Designing a nanobody against a protein-tyrosine-phosphatase

The target is a protein-tyrosine-phosphatase from Pseudomonadota.

Target sequence: MRAYRPDGPAILFLCLGNICRSPLAEAAARVAFANAGISATLDSAGTGDWHVGRPPDRRAQAEARRRGTDISDLRGRQLAAEDFYRFDLILAADANNLREARALAPSDATARLRLMLDLVPGRRGESVTDPYYGADDGFAETWADVSAVAAALVAERSSG

Starting nanobody binder, numbered sequentially along the chain: QLQLQESGPGLVKPSETLSLTCTVSGGRILTFFYDEGWIRQPPGKGLEWIGHIDHYGDTYYNPSLENRVTISVDTSKNQFSLKLSSVTAADTAVYYCARLREPGGGQLTIGVRGQGTLVTVSS

Folding the sequences together gives this model.
């Protein structure tokens, strides 16, 4: 494992089902890094398995489309042991996601595990609320949260 | 390229405080990707973790040393420091500052470290 990657950081966004929060987080990061001219390896996964192979929730797709990005070709996948070596940073949407990732992590894993909102000033310890069972406007709230995370990641790369 | 350089006195008297500074160039301290920390290697022995500080400023110390160790940062100078109080001959070692990776709750791994500086505790 190298101390840095020539193509920029490798970051995995993690939620429960990989159909709402983490696809939106991946999308927000792709937009933010592209706008900043910064290379990165970006991906998303879920701790659960019931949406493996499915596209993002239609409401997540609609929100991304309103923000100018198409996530319809993403497919849900489950967090796997190899992710703890392939990525520098695994960012969990909520405390349950983080706990499950830590339970799965091999003892020699090299990825750092944190909450998404830990990166956002003043938001340490907060969770990105799961919009799945809520009203449609919860997806705009999710986008705002994951955009703040993406901005923090860009700021980290720009300062260094 | 990222570089870490230790500085401080090479000789410290017993019962006094060992004080070292790590200057980082080619990158910023207190990043989301790494912790900043100190390790040491006593003569003829293996590496011993002393402690580290995360990007929030929370500190984590080796339990065998924790009542004597302080790690602090100066972000304006891109430096972090070690103070080890009440030293004895057992504290003679090569001291390294390092960027540390802490996989989720598991073993501490060393990413990048300095060249090391010998500190001798002697009358």
């Amino acid at each position: 494992m190298r101390a840095y990657r020539p193509d920029g950081p490798a970051i995995l966004f993690l939620c429960l089902g990989n159909i709402c929060r983490s696809p939106l987080a991946e999308a927000a990061a792709r937009v933010a890094f592209a706008n900043a001219g910064i290379s990165a390896t970006l991906d998303s996964a879920g701790t659960g398995d019931w949406h493996v192979g499915r596209p993002p929730d239609r409401r997540a797709q609609a929100e991304a489309r309103r923000r100018g990005t198409d996530i319809s070709d993403l497919r849900g996948r489950q967090l796997a042991a190899e992710d703890f070596y392939r990525f520098d940073l695994i960012l969990a949407a909520d405390a349950n996601n983080l706990r499950e990732a830590r339970a799965l992590a091999p003892s020699d894993a090299t990825a750092r595990l944190r909450l998404m909102l830990d990166l956002v000033p003043g938001r340490r310890g907060e969770s990105v609320t799961d919009p799945y069972y809520g009203a449609d406007d919860g997806f705009a709230e999710t986008w705002a949260d994951v955009s703040a995370v993406a901005a923090a990641l860009v700021a980290e790369r720009s300062s260094g | 390229q990222l570089q870490l350089q230790e500085s401080g006195p090479g000789l410290v008297k017993p019962s006094e405080t060992l004080s070292l500074t790590c200057t980082v160039s080619g990158g910023r301290i207190l990043t989301f990707f790494y912790d900043e920390g100190w390790i040491r290697q006593p003569p003829g022995k293996g590496l011993e973790w002393i402690g580290h500080i995360d990007h929030y400023g929370d500190t984590y110390y080796n339990p065998s040393l924790e009542n004597r160790v302080t790690i602090s940062v100066d972000t304006s100078k891109n430096q972090f420091s070690l103070k080890l109080s009440s030293v004895t001959a057992a504290d003679t070692a090569v001291y390294y500052c390092a960027r540390l990776r802490e996989p989720g709750g598991g073993q501490l791994t060393i990413g990048v470290r300095g060249q090391g500086t010998l500190v001798t505790v002697s009358s």

Every structure and every effect on binding described here comes from computational prediction, not from laboratory measurement.

Trial 1. With Q107R, the binder is expected to bind about as tightly as the starting design. Binder Q107, in the CDR3 loop, has no stable contact with the target, and arginine only grazes target S107. The added positive charge forms no salt bridge, and the edit is not kept.

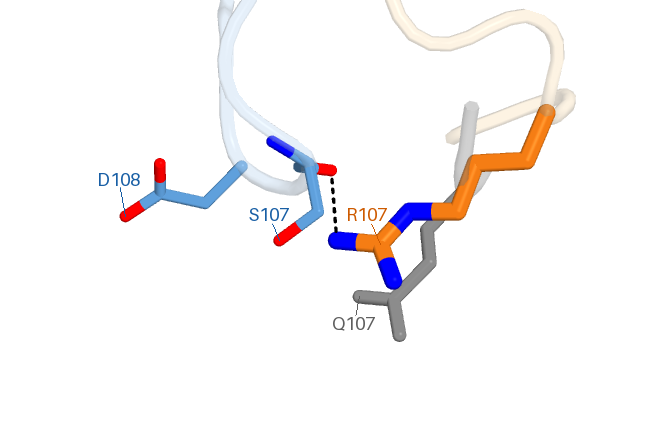
Binder edit Q107R near target S107 and D108, with the old side chain in gray, the new one in orange and target residues in blue. Throughout, dashed lines are the polar contacts of just the one model drawn; the text counts only contacts that most of the models share.

Trial 2. In terms of predicted binding, T31S with G104A is an improvement over the starting design. In CDR1, binder T31 only brushes target R112 and E156, whereas serine hydrogen-bonds to E156. In CDR3, binder G104 lightly touches target A111 and L113, whereas alanine packs against target F84 and L113 and forms a backbone-to-backbone hydrogen bond with A111. Its methyl group plausibly suits this hydrophobic patch. Binder F32 and F33 also gain contacts with target L153 and Y4, respectively. Either edit could account for the gain, and both are carried forward.

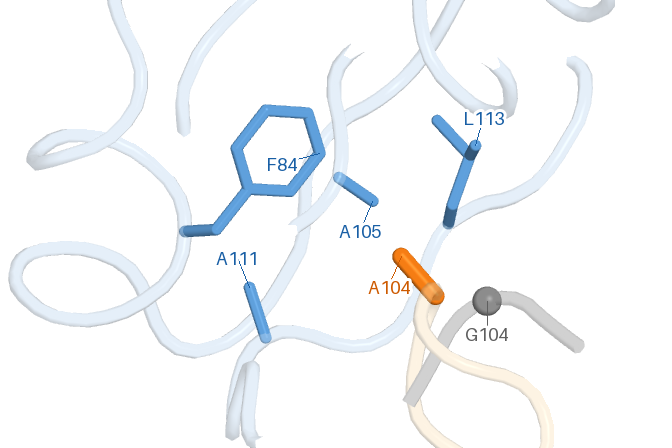
Binder edit G104A with target F84, A111 and L113.

Trial 3. The variant with D54E and Y56F roughly matches the best design so far in predicted affinity. In CDR2, binder D54 hardly reaches target R124, while the longer glutamate forms a salt bridge with it. Phenylalanine keeps the packing of binder Y56 against target D118 and R124 but, lacking a hydroxyl, loses the hydrogen bond to the D118 backbone. The gain and loss may cancel. Neither edit is kept.

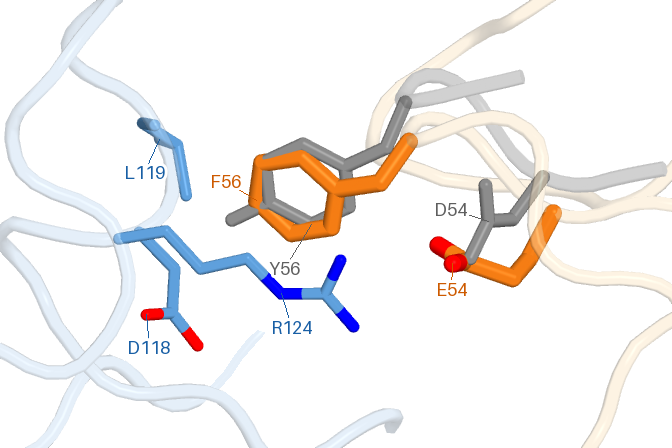
Binder edits D54E and Y56F with target D118, L119 and R124.

Trial 4. Binding is predicted to be impaired in the variant with S31Y and Y56W. Binder Y31 lies against target E156 and G160 but lacks serine's hydrogen bond to E156. Binder W56 still rests on target D118 and R124 but loses the bond to the D118 backbone. Nearby, binder R28 gains a salt bridge to target E156, binder F32 shifts from target A152 and L153 to L89 and R114, and binder F33 leaves target Y4. Added bulk seems a poor substitute for the two hydrogen bonds, and both edits are dropped.

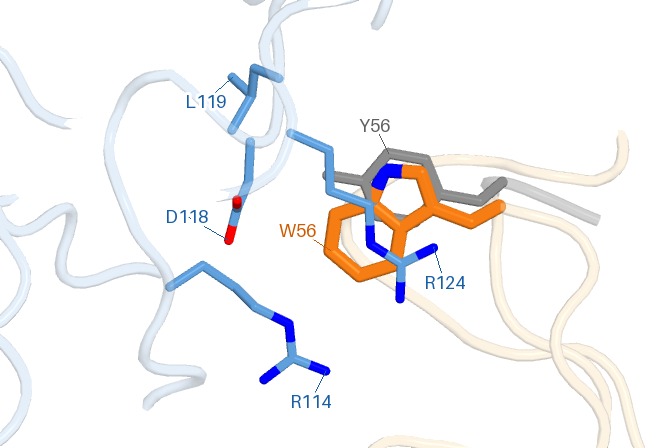
Binder edit Y56W with target R114, D118 and R124.

Trial 5. D58W with R99M is predicted to be unfavorable for binding the target. Binder D58, in CDR2, forms a salt bridge with target R124, which the neutral tryptophan merely skims. In CDR3, binder R99 has a faint contact with target A3 that methionine does not keep. The lost charge pair is the likelier cause, although the edits are not tested separately. Both are discarded.

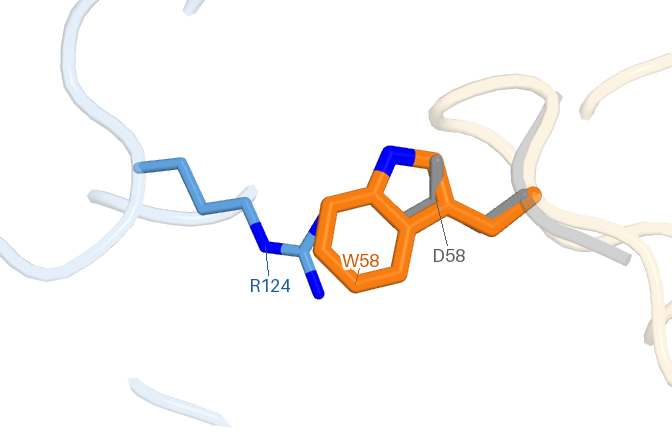
Binder edit D58W beside target R124.

Trial 6. With H55F and R101V, the binder is expected to bind more tightly. Binder H55, in CDR2, grazes target D118, while phenylalanine has no lasting contact. Binder R101, in CDR3, packs against target T110 and hydrogen-bonds to its backbone, while valine only brushes target M1 and T110. Binder F33 also loses its contact with target Y4. These losses do not explain the improvement. Both edits are carried forward.

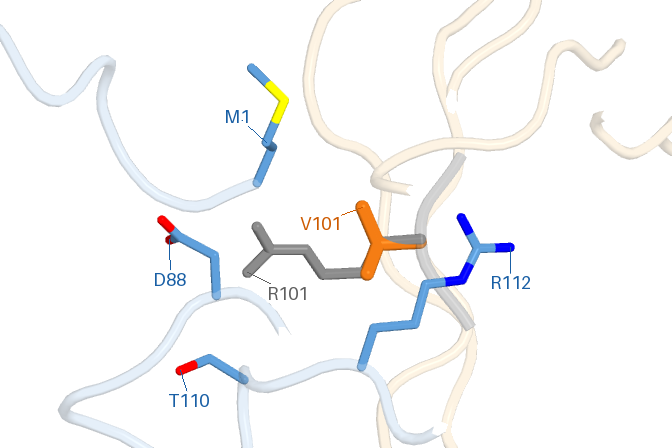
Binder edit R101V with target M1, D88, T110 and R112.

Trial 7. In terms of predicted binding, Q107R on this new background is neither a gain nor a loss relative to the best design so far. This time the binder's glutamine lightly touches target S107, and arginine finds no steady partner. So little contact is at stake that the swap appears immaterial, and glutamine stays.

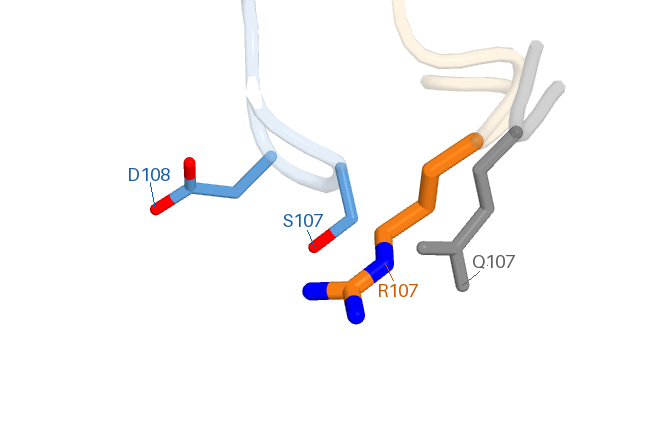
Binder edit Q107R near target S107 and D108.

Trial 8. The G105P variant has lower predicted affinity than the best design so far. Binder G105, in CDR3, skirts the target loop residues A105, P106, S107 and A109, and proline keeps none of these contacts. Binder P103 also comes off target T110, and binder A104 off target F84. Binder F33 loses a backbone hydrogen bond to target R112, though it gains contact with target R157. Proline probably forbids a backbone shape that glycine allows, displacing its neighbors. Glycine is retained.

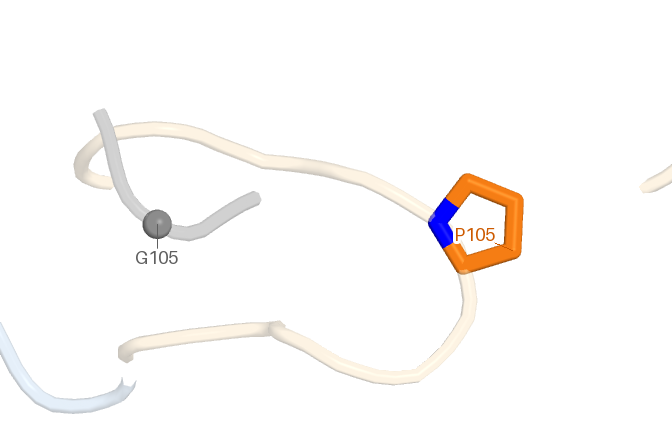
Binder edit G105P, with the old binder laid onto the new pose.

Trial 9. Predicted binding is impaired in the variant with P103M and V112M, both in CDR3. Binder M103 keeps proline's packing against target A109 and T110 and adds target M1, while binder position 112 makes no stable contact before or after. Binder F32 gains a backbone hydrogen bond to target E156. The contacts do not account for the decline, which shows that more contact need not mean a better design. Neither edit is kept.

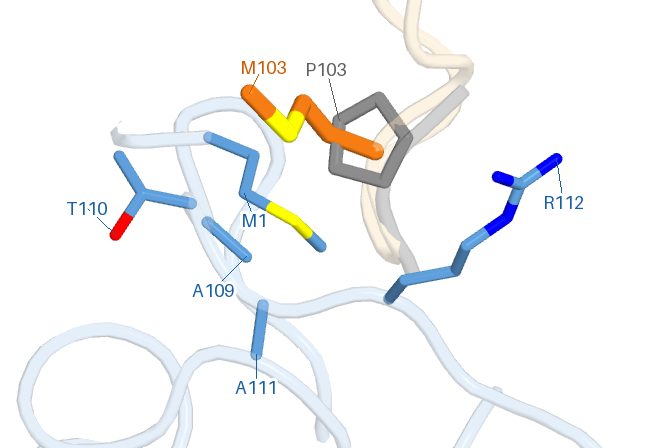
Binder edit P103M with target M1, A109 and T110.

Trial 10. F32Q is computed to be unfavorable for binding the target. Binder F32, in CDR1, lies against the target's helical residues L119, A152, L153 and E156 and makes a backbone hydrogen bond to target R112. Glutamine keeps only the L119 packing, and its backbone bond goes to target E156 instead. A flexible polar side chain apparently covers this largely hydrophobic surface less well than a ring does. The edit is dropped.

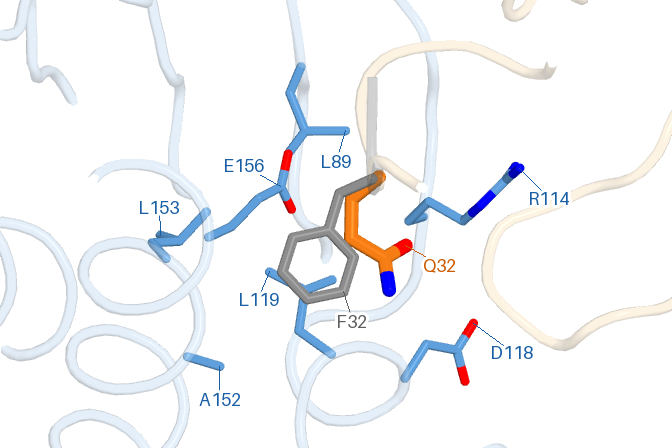
Binder edit F32Q with target L119, A152, L153 and E156.

Trial 11. With D35S and E102Q, the binder is expected to bind far less tightly. Beforehand, binder D35 in CDR1 forms a salt bridge with target R112, and binder E102 in CDR3 just reaches the same arginine. The variant cannot be placed reliably on the target, so its contacts are unknown. Removing both negative charges near target R112 is a likely cause, though the share of each edit is unresolved. Both acidic residues are retained.

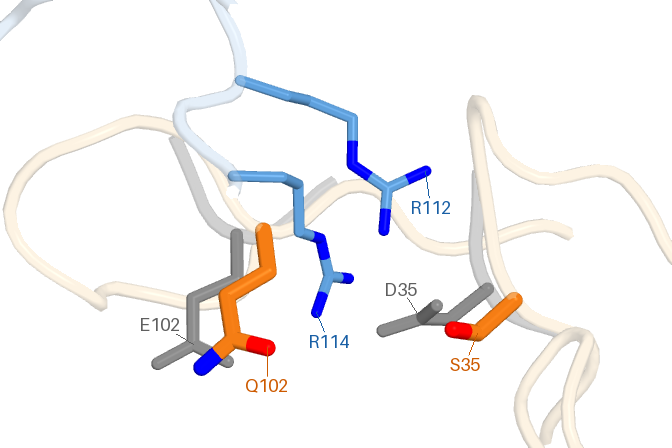
Binder edits D35S and E102Q with target R112 and R114.

Trial 12. In terms of predicted binding, F33H with Y56K is a large step backward from the best design so far. Binder F33, in CDR1, nestles among target P9, I11, D88, L89 and E156, with a backbone hydrogen bond to target R112. Binder Y56 engages target D118 and R124. The model finds no trustworthy arrangement for the variant, so any explanation is tentative. Histidine may be too polar for the site around target I11 and L89, and lysine may be repelled by target R124. Both edits are discarded.

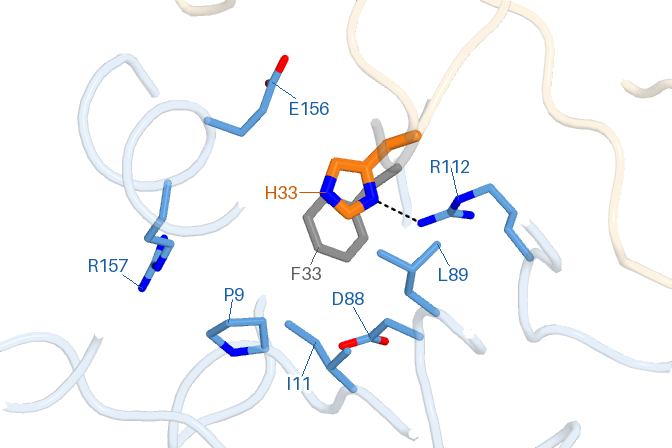
Binder edit F33H with target P9, I11, D88, L89 and E156.

Trial 13. The G111D variant is about level with the best design so far in predicted affinity. Binder G111, in CDR3, grazes target M1, whereas aspartate rests against target R2 without forming a salt bridge. Chain ends are often mobile, which may be why this contact adds little. The edit is not kept.

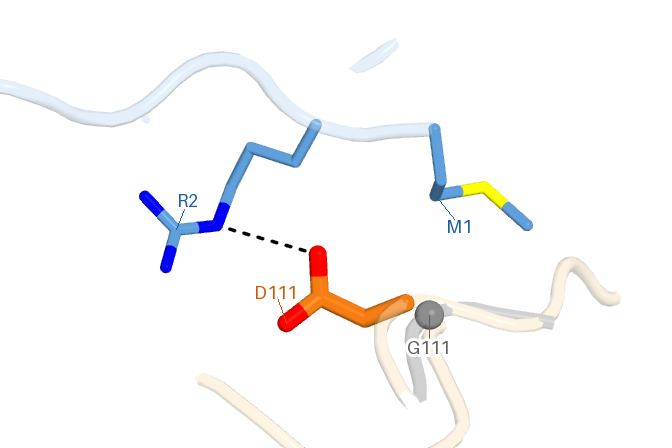
Binder edit G111D with target M1 and R2.

Trial 14. Binding is predicted to improve in the P103G variant. Binder P103 presses against target A109 and T110, whereas glycine only brushes these and target A111. Further along CDR3, binder Q107 now packs against target D108. A smaller, more flexible residue may let the loop settle better as a whole. The edit is carried forward.

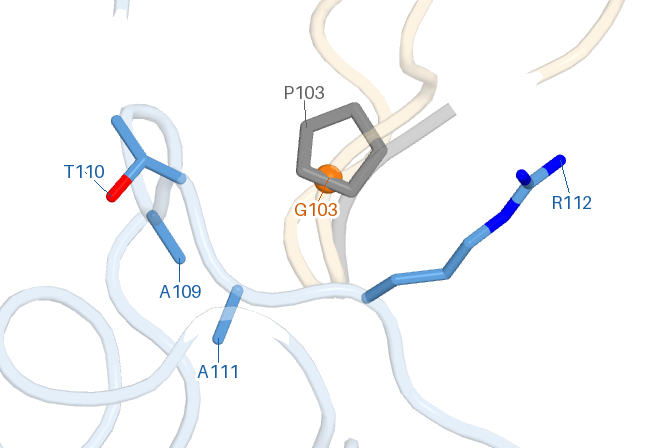
Binder edit P103G with target A109, T110 and A111.

Trial 15. F32H has essentially no predicted effect on binding the target. Histidine preserves the packing against target L119 and E156 and the backbone hydrogen bond to target R112, and adds one to E156. Binder F33 gains contact with target L153. Unlike glutamine, histidine offers a flat aromatic ring, suggesting that shape matters more here than polarity. With no clear gain, phenylalanine stays.

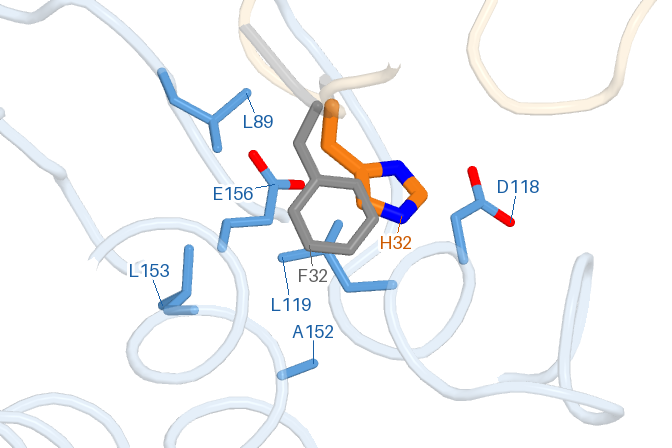
Binder edit F32H with target L119, L153 and E156.

Trial 16. With F32L, the binder is expected to bind less tightly. Leucine keeps both the backbone hydrogen bond to target R112 and the packing against target L119 and E156, so the contacts alone do not explain the loss. Taken with the glutamine and histidine variants, the result suggests that binder position 32 prefers an aromatic ring and that hydrophobicity is not enough. The edit is dropped.

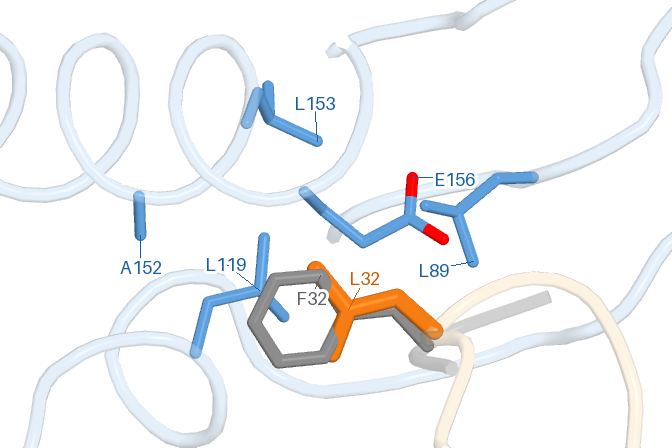
Binder edit F32L with target L89, L119 and E156.

The best design overall comes from trial 14 and carries T31S, H55F, R101V, P103G and G104A. It is predicted to bind far better than the starting design, although its modelled interface is only moderately certain.

Final sequence: QLQLQESGPGLVKPSETLSLTCTVSGGRILSFFYDEGWIRQPPGKGLEWIGHIDFYGDTYYNPSLENRVTISVDTSKNQFSLKLSSVTAADTAVYYCARLVEGAGGQLTIGVRGQGTLVTVSS

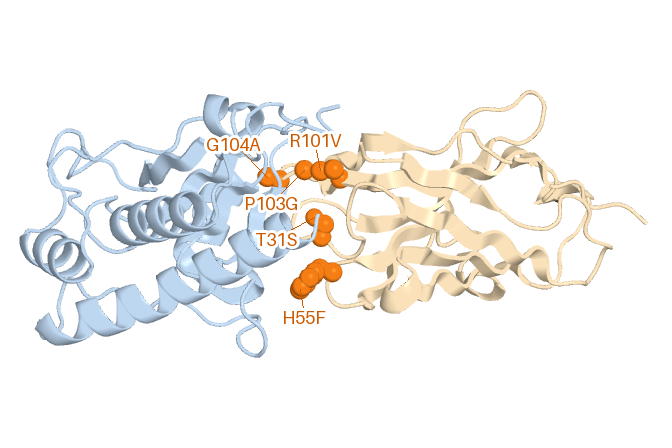
The whole final complex, with the target in pale blue, the binder in pale orange and side chains that differ from the start as orange spheres.

Against this target, the predictions favor a binder anchored by CDR1. Binder position 32 suits an aromatic ring against target L119 and E156, and binder F33 covers the patch around target P9, I11 and L89. Acidic side chains meet the target's arginines, binder D35 pairing with R112 and binder D58 with R124. Hydroxyl groups at binder S31 and Y56 supply hydrogen bonds to target E156 and the target D118 backbone. In CDR3, the predictions favor small residues: glycine at binder positions 103 and 105, flanking an alanine that packs against target F84 and L113.

The predictions disfavor leucine or glutamine at binder position 32 and proline at 105. On the less specific evidence of paired edits, they also disfavor enlarging binder positions 31 and 56 together, removing the acids that face target R112 or R124, and combining histidine at binder position 33 with lysine at 56. Adding charge through Q107R or G111D brings no predicted benefit.